# Sequence changes in a minibinder against an Ead/Ea22-like family protein

Target (an Ead/Ea22-like family protein, possibly a single domain): MTDHAELRRVAALAHPDAEWFIARNLDHPNIDKPAASFIATATPKTVLALLDEIDRLKAENDRLRQGMKGDYDIDAWLDWSKEKERIKAENDALRGSLQAVQAEVDGNLRPLTRDLVNMVSGLKNGSHPNDIYEHCDEIERIIGAALEGGVR

Starting binder (73 residues): PDIFDRLFDVLERIVRELLRGLKSSDDDDDSDLVRAIREVIRYLIRIQFFIRDIIRRRRRRRRSDRRRRRRRR

Co-folded model of the target and the binder:
Amino acid sequence: MTDHAELRRVAALAHPDAEWFIARNLDHPNIDKPAASFIATATPKTVLALLDEIDRLKAENDRLRQGMKGDYDIDAWLDWSKEKERIKAENDALRGSLQAVQAEVDGNLRPLTRDLVNMVSGLKNGSHPNDIYEHCDEIERIIGAALEGGVR
Amino acid sequence: PDIFDRLFDVLERIVRELLRGLKSSDDDDDSDLVRAIREVIRYLIRIQFFIRDIIRRRRRRRRSDRRRRRRRR
Repeated sequence: MTDHAELRRVAALAHPDAEWFIARNLDHPNIDKPAASFIATATPKTVLALLDEIDRLKAENDRLRQGMKGDYDIDAWLDWSKEKERIKAENDALRGSLQAVQAEVDGNLRPLTRDLVNMVSGLKNGSHPNDIYEHCDEIERIIGAALEGGVR
Repeated sequence: PDIFDRLFDVLERIVRELLRGLKSSDDDDDSDLVRAIREVIRYLIRIQFFIRDIIRRRRRRRRSDRRRRRRRR
């Protein structure tokens, strides 16, 4: 019996995007665990799952179009209605996640970045402290624009 | 807890929230919401590398000071 978890692990390591997830030559012990967990969960598994789901839905879309070409069917109408409710619930979940992230950035991340900048004020060369502020600003701009949705 | 531990804990919580949203997302949804989540993740990774770079520089600086005190035979 082939273990699907084993196949998933191998595929994630071989995927081109996995290289940017792997920590480059980390030697700080306190970073390795959280950074590895963050990197491993952020992209390859989600991308693979999304690609599989896209293929499944294309096939289902084709099936629904075939049914509408022939005769209308009450079961098909009910399935369509349930699908619309599922899409709305998923949109609401996406918006809820973005709102929770916005609260975390405002309440926790920004104050910590200020503490970090104060700590490194004596370091020379390398990343400027203001870069981390700009990243926080971009995160909030992106979330704010997405939550506006262009709808009034 | 150490400031670096607190920073990574916050980043991990944020990523988990974003992935939770993506998991409940339907399918070939290429909406502005999904795109926004992907872009936020990219900026979180930049913040993580910024923090790791700071930690590496502080460790290299300490190692360099110890090695400079090595002398001839």

The site was largely helical. The binder's first helix lay along the target from S97 to M119, while its second covered L94, L98 and the stretch from H128 to A146.

All structures were computed, and the effect of each change was inferred from those predictions rather than measured. Each design was built on, and compared with, the incumbent, meaning the best design up to that point.

## Design 1: position 43

Y was changed to E at position 43 in the binder's second helix, where the ring had rested against the target's H135, E138, I139 and I142. The change was predicted to be helpful, and this design became the incumbent. In a shifted pose, E43 lost I142 but hydrogen-bonded to H135, and binder R57 gained contacts with the target's N125 and S127. The new polar interactions may have outweighed having E43 near the like-charged E138.

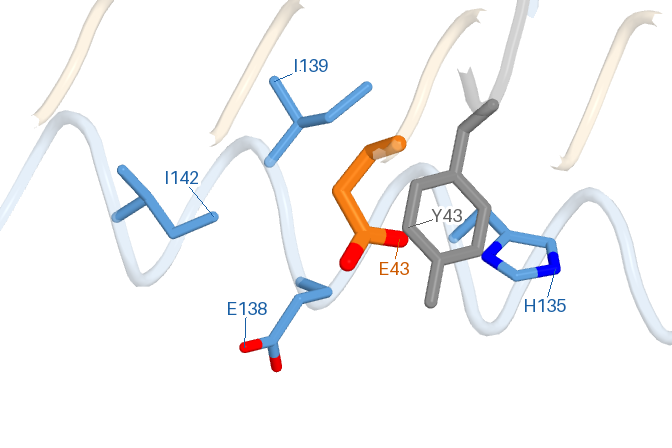
Y to E at position 43, with the old side chain in gray, the new one in orange and target residues H135, E138, I139 and I142 in blue. Only one of the repeated predictions is pictured each time, with dashes for its possible hydrogen bonds; a bond that most other predictions lack is treated as absent in the text.

## Design 2: position 59

R to F at position 59 replaced a second-helix residue that had no consistent target contact. The design ranked worse and was dropped. F59 found no steady partner either, while binder V10 lost the target's L112 and binder R57 its packing on N125. The cost was probably indirect, through the altered pose.

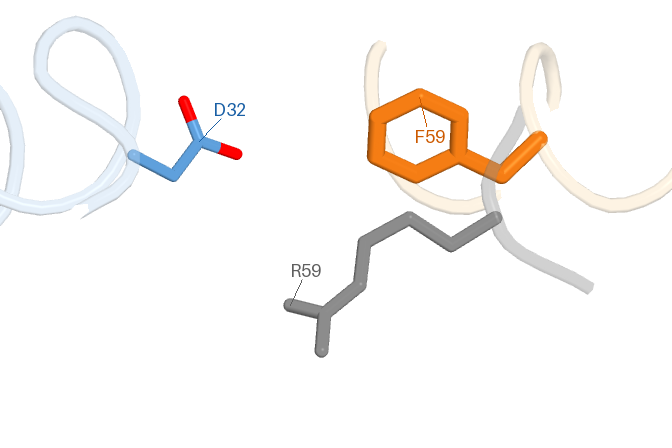
R to F at position 59, shown with target D32.

## Design 3: positions 17 and 57

E to R at position 17 was paired with R to E at position 57. In the first helix, E17 had touched the target's S97, A100 and V101, with a backbone hydrogen bond to S97. R57 had lain against N125 and G126 and hydrogen-bonded to the backbone of N125 and S127. The pair gave a predicted gain, and both changes were carried forward. R17 touched only A100, and E57 only N125. These reduced contacts did not explain the gain, which could not be assigned to either change.

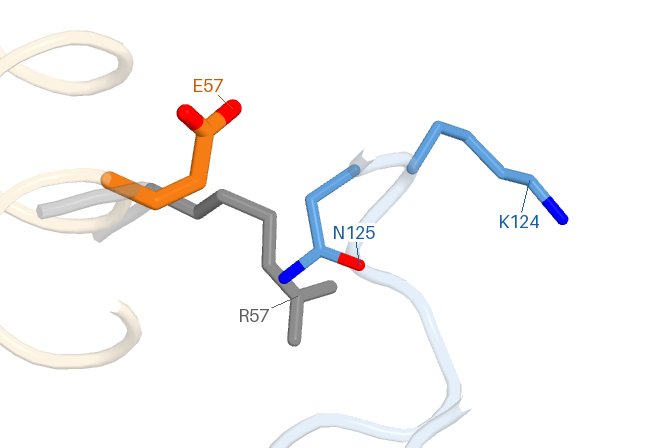
R to E at position 57 beside target K124 and N125, with the old binder laid onto the new pose.

## Design 4: position 21

G to F at position 21 altered a first-helix residue that had only grazed the target's L94. The predicted loss was large, and G21 stayed. F21 met the target's A93, L94 and S97, and the pose moved. Glycine lets helices approach closely, so the ring may have crowded a tight spot.

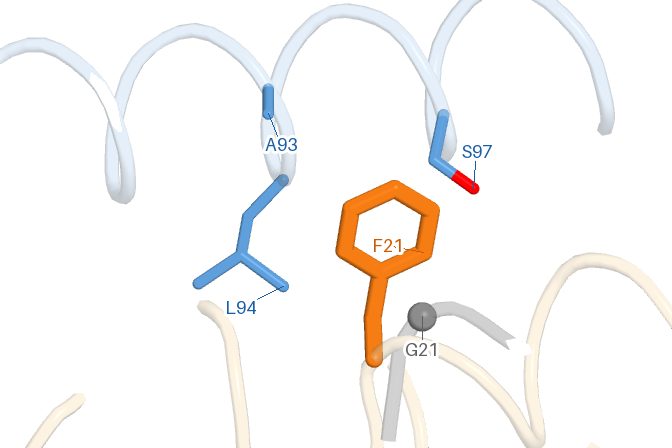
G to F at position 21, with target A93, L94 and S97.

## Design 5: position 18

Binder L18, which had leaned on the target's V101, was the site of an L to F change. This was predicted to diminish binding and was not kept. F18 reached S97 and L98 as well as V101, but in a displaced pose. The rigid ring perhaps fitted less well than leucine, despite touching more of the target.

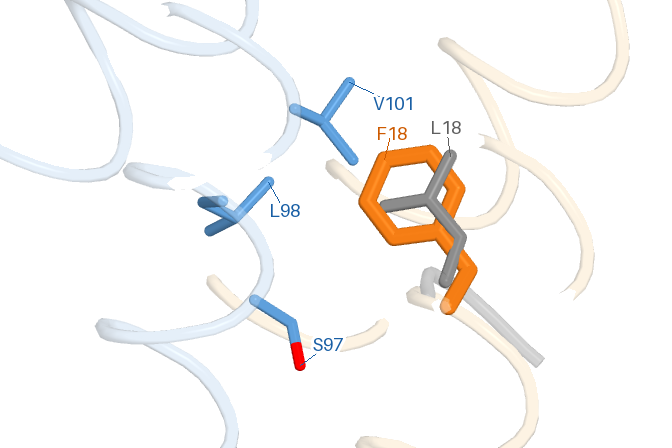
L to F at position 18 near target S97, L98 and V101, with the old binder overlaid on the new pose.

## Design 6: positions 3 and 33

I to V at position 3 accompanied L to V at position 33. I3 had covered the target's D115, L116 and M119, while L33, early in the second helix, had sat among N91, L94, R95 and A146. The design ranked far worse and was discarded. It could not be placed reliably on the target, leaving no new contacts to interpret. Shortening hydrophobic side chains at opposite ends of the interface may have loosened it, though neither change was tested alone.

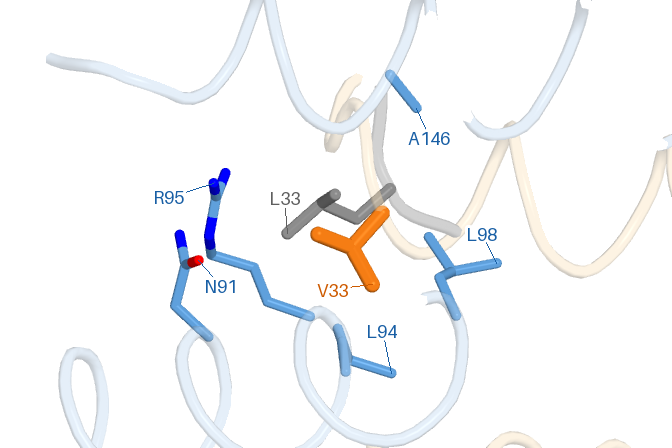
L to V at position 33 among target N91, L94, R95, L98 and A146, with the variant laid onto the earlier pose.

## Design 7: position 41

I to F at position 41 enlarged a second-helix residue with no regular target partner. It was predicted to be harmful, so the incumbent stood. F41 touched the target's V47, outside the main site, and binder R17 gained a salt bridge to E104, but binder L44 lost I139. The ring may have disturbed neighboring packing.

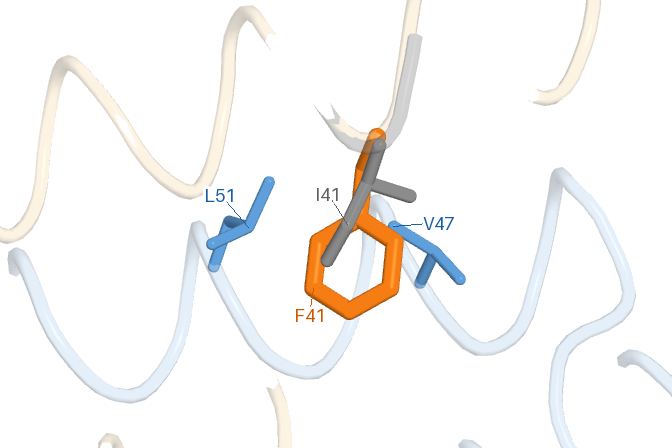
I to F at position 41 near target V47 and L51, with the old binder superimposed on the new pose.

## Design 8: positions 54 and 58

I to W at position 54 was combined with R to F at position 58, both in the second helix. I54 had contacted the target's L116 and V120, and R58 its M119. The ranking was about the same, and neither change was adopted. W54 left L116 and spread over V120, L123, N125 and P129, while F58 stayed on M119. This edge of the site seemed to accept aromatic bulk without rewarding it.

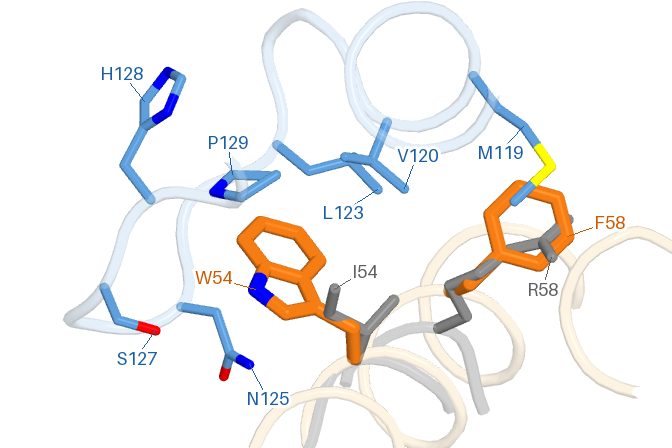
I to W at position 54 and R to F at position 58, with target residues including M119, V120, L123, N125 and P129.

## Design 9: position 50

F to I at position 50 removed a second-helix ring that had lain against the target's P129, D131 and I132. The change was predicted to boost binding, making this design the incumbent. I50 retained D131 and I132 and exchanged P129 for S127. Binder D53 gained a hydrogen bond to S127, and binder I54 moved from L116 to P129. The smaller side chain plausibly let the helix settle against this target loop.

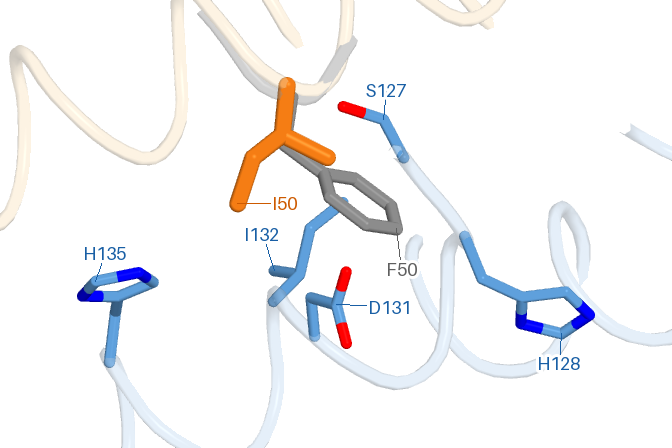
F to I at position 50 near target S127, H128, D131, I132 and H135, with the old binder laid onto the new pose.

## Design 10: positions 12 and 61

E to A at position 12 came with R to L at position 61. E12 had lacked a stable target contact, and R61 had only brushed the target's G122, L123 and K124. The pair was predicted to be harmless but no improvement, and was set aside. A12 remained out of contact, and L61 met L123, apparently too peripherally to matter.

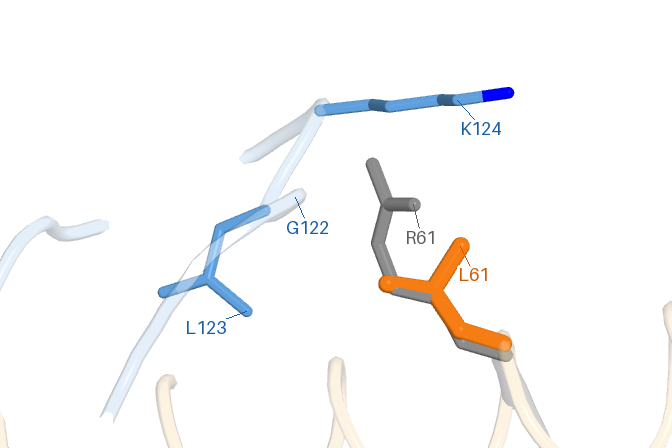
R to L at position 61 by target G122, L123 and K124, with the old binder overlaid on the new pose.

## Design 11: position 25

S to V at position 25 fell in the binder's connecting loop, where serine had skimmed the target's E90 and L94. The ranking hardly moved, and S25 was retained. V25 rested on L94, but a small hydrophobic contact from a probably flexible loop seemed to add little.

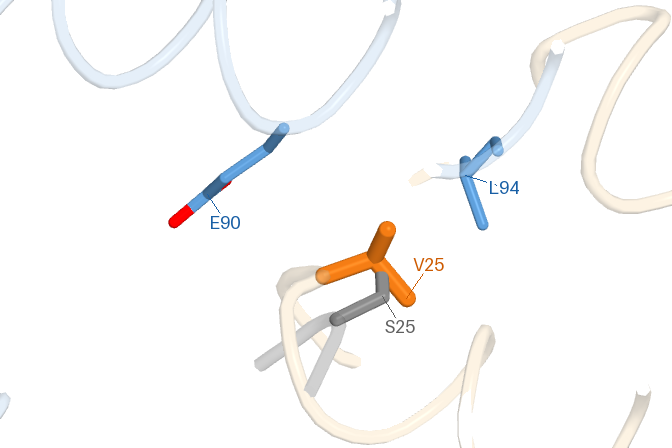
S to V at position 25 near target E90 and L94, with the old binder superimposed on the new pose.

## Design 12: positions 17 and 33

R to A at position 17 was joined by L to I at position 33. R17 had by then been touching the target's S97 and A100, and L33 its N91, L94, R95 and A146. A large predicted loss followed, and both changes were dropped. A17 scarcely reached S97 and V101. I33 kept L94 and R95 and gained L98, but lost N91 and A146. Either change could have been responsible, although this and design 6 together hinted that position 33 suited leucine better than side chains branched near the backbone.

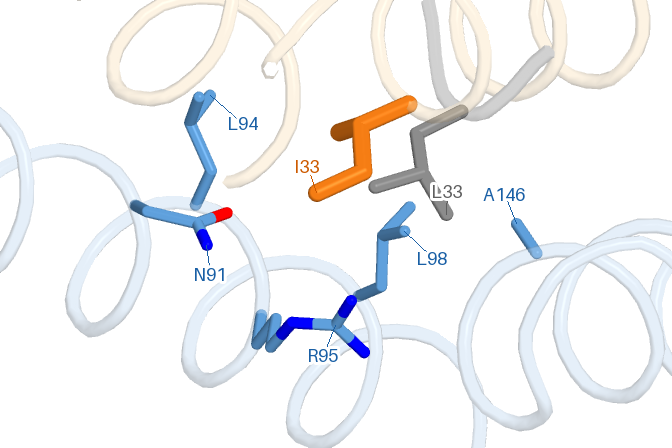
L to I at position 33, with target N91, L94, R95, L98 and A146.

## Design 13: position 72

R to D at position 72 reversed a charge near the binder's C-terminus, where there had been no persistent target contact. The predicted effect was neutral, and the incumbent remained. D72 was likewise unengaged, which probably explained the indifference, although binder D53 lost its packing on the target's S127.

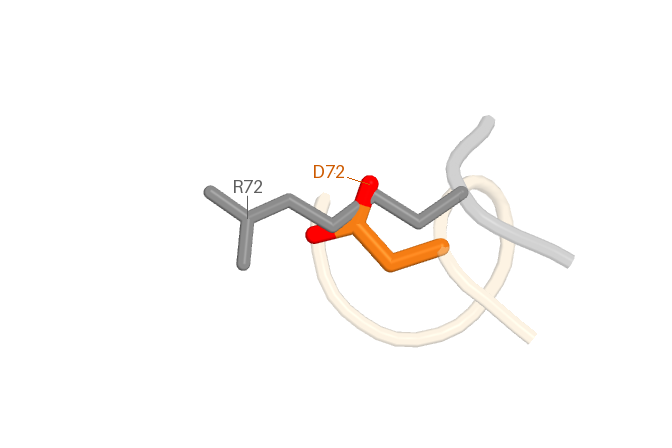
R to D at position 72, with no target residue close enough to draw.

## Design 14: position 7

L to M at position 7 changed a first-helix residue that had sat on the target's L112. The design ranked level with the incumbent and was not taken forward. M7 reached T113 and L116 as well as L112, suggesting that this patch accepted either hydrophobic chain.

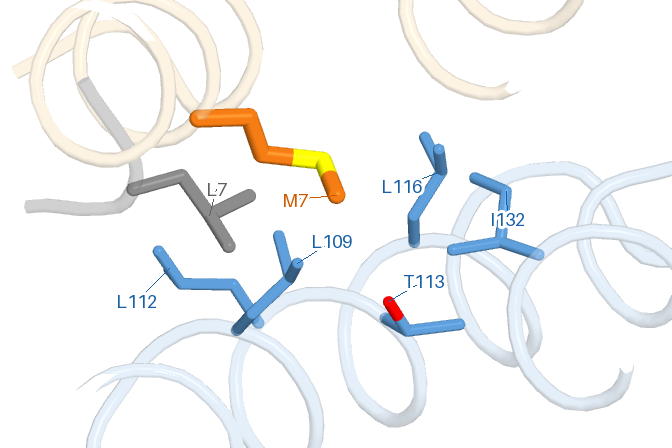
L to M at position 7, with target L109, L112, T113, L116 and I132.

## Design 15: positions 14 and 50

I to Y at position 14 was made together with I to L at position 50. I14 had contacted the target's V101 and E104, and I50 its S127, D131 and I132. The pair was predicted to diminish binding sharply and was discarded. Y14 added V105, L109 and a hydrogen bond to the backbone of E104, but binder V10 lost N108 and binder R17 lost S97. Because L50 kept the same partners, displacement of the first helix by tyrosine was the likelier cause, though it was not isolated.

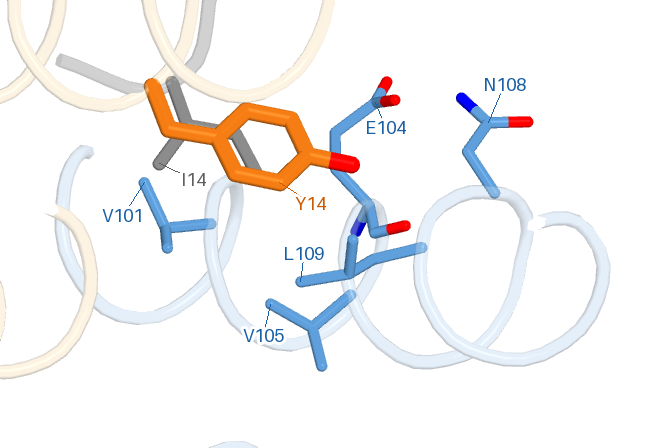
I to Y at position 14, with target V101, E104, V105, N108 and L109.

## Design 16: position 37

I to L at position 37 altered a second-helix residue lying on the target's L94 and L98. Predicted binding was essentially unchanged, so I37 stayed. L37 touched the same two leucines, which apparently accommodated either isomer. In the shifted pose, binder D26 formed a salt bridge with the target's R65 but also approached the like-charged E83.

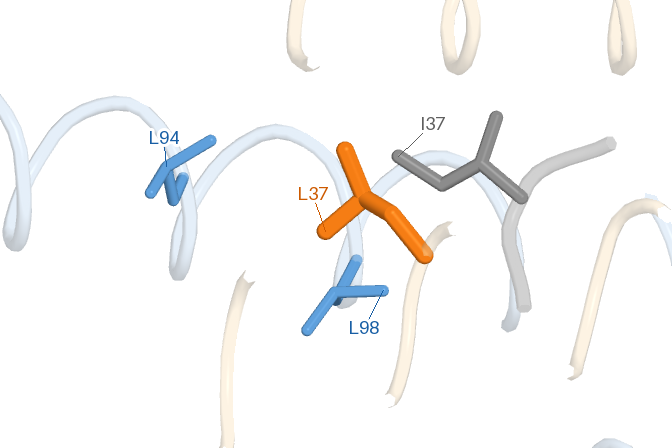
I to L at position 37, with target L94 and L98.

## Design 17: position 9

D to E at position 9 lengthened a first-helix residue that had no lasting target contact. The design ranked about equal to the incumbent and was not adopted. E9 kept the charge and also stayed clear of the target, consistent with a position of little importance.

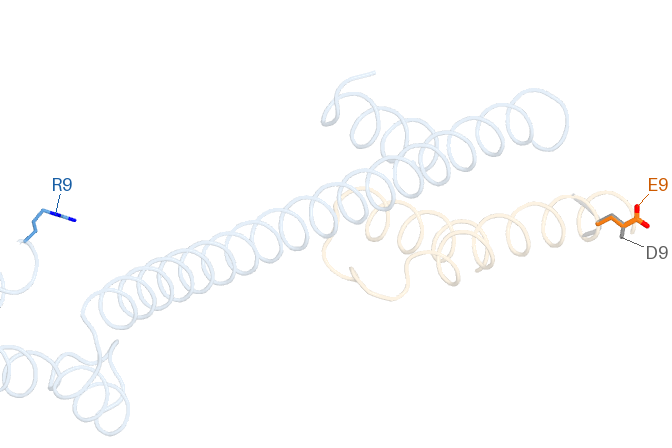
D to E at position 9, shown with target R9.

## The final design

Design 9 was the best overall. It carried E to R at position 17, Y to E at position 43, F to I at position 50 and R to E at position 57. It ranked far better than the start, and its interface was predicted with confidence.

Final binder: PDIFDRLFDVLERIVRRLLRGLKSSDDDDDSDLVRAIREVIRELIRIQFIIRDIIRERRRRRRSDRRRRRRRR

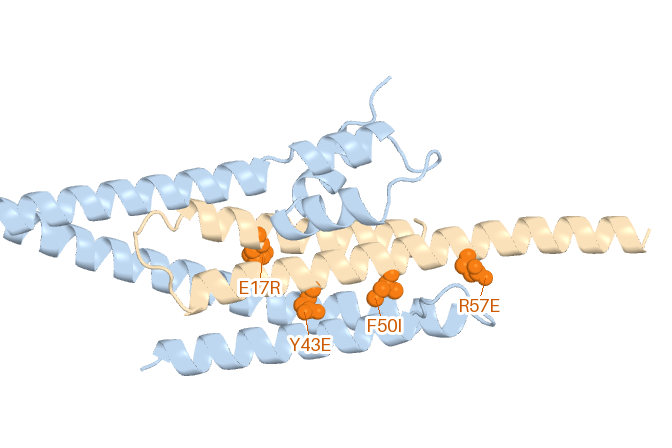
The final complex, with the target in pale blue, the binder in pale orange and side chains that differ from the start as orange spheres.

## What the predictions favored

The predictions favored two helices presenting mostly medium-sized aliphatic side chains. On the first, binder I3, F4, L7, V10, L11, I14 and L18 followed the target from M119 back to V101, and R13 formed a salt bridge with E104. On the second, L33 and I37 covered the target's L94 region, while V40, L44 and I47 met its isoleucines between I132 and I143. Several of these positions were never varied, so their roles rested on modelled contacts alone. Methionine was tolerated at position 7, as was leucine at 37.

Near the target's H135 and S127, smaller side chains and hydrogen bonds were preferred: glutamate over tyrosine at binder position 43, and isoleucine over phenylalanine at 50, with D53 reaching S127. R17 and E57 were supported only as a pair.

The predictions argued against phenylalanine at positions 18, 41 and 59, and especially in place of G21. Evidence from paired changes also advised caution about replacing L33, shortening I3 or R17, or enlarging I14. Touching more target residues did not by itself improve predicted binding.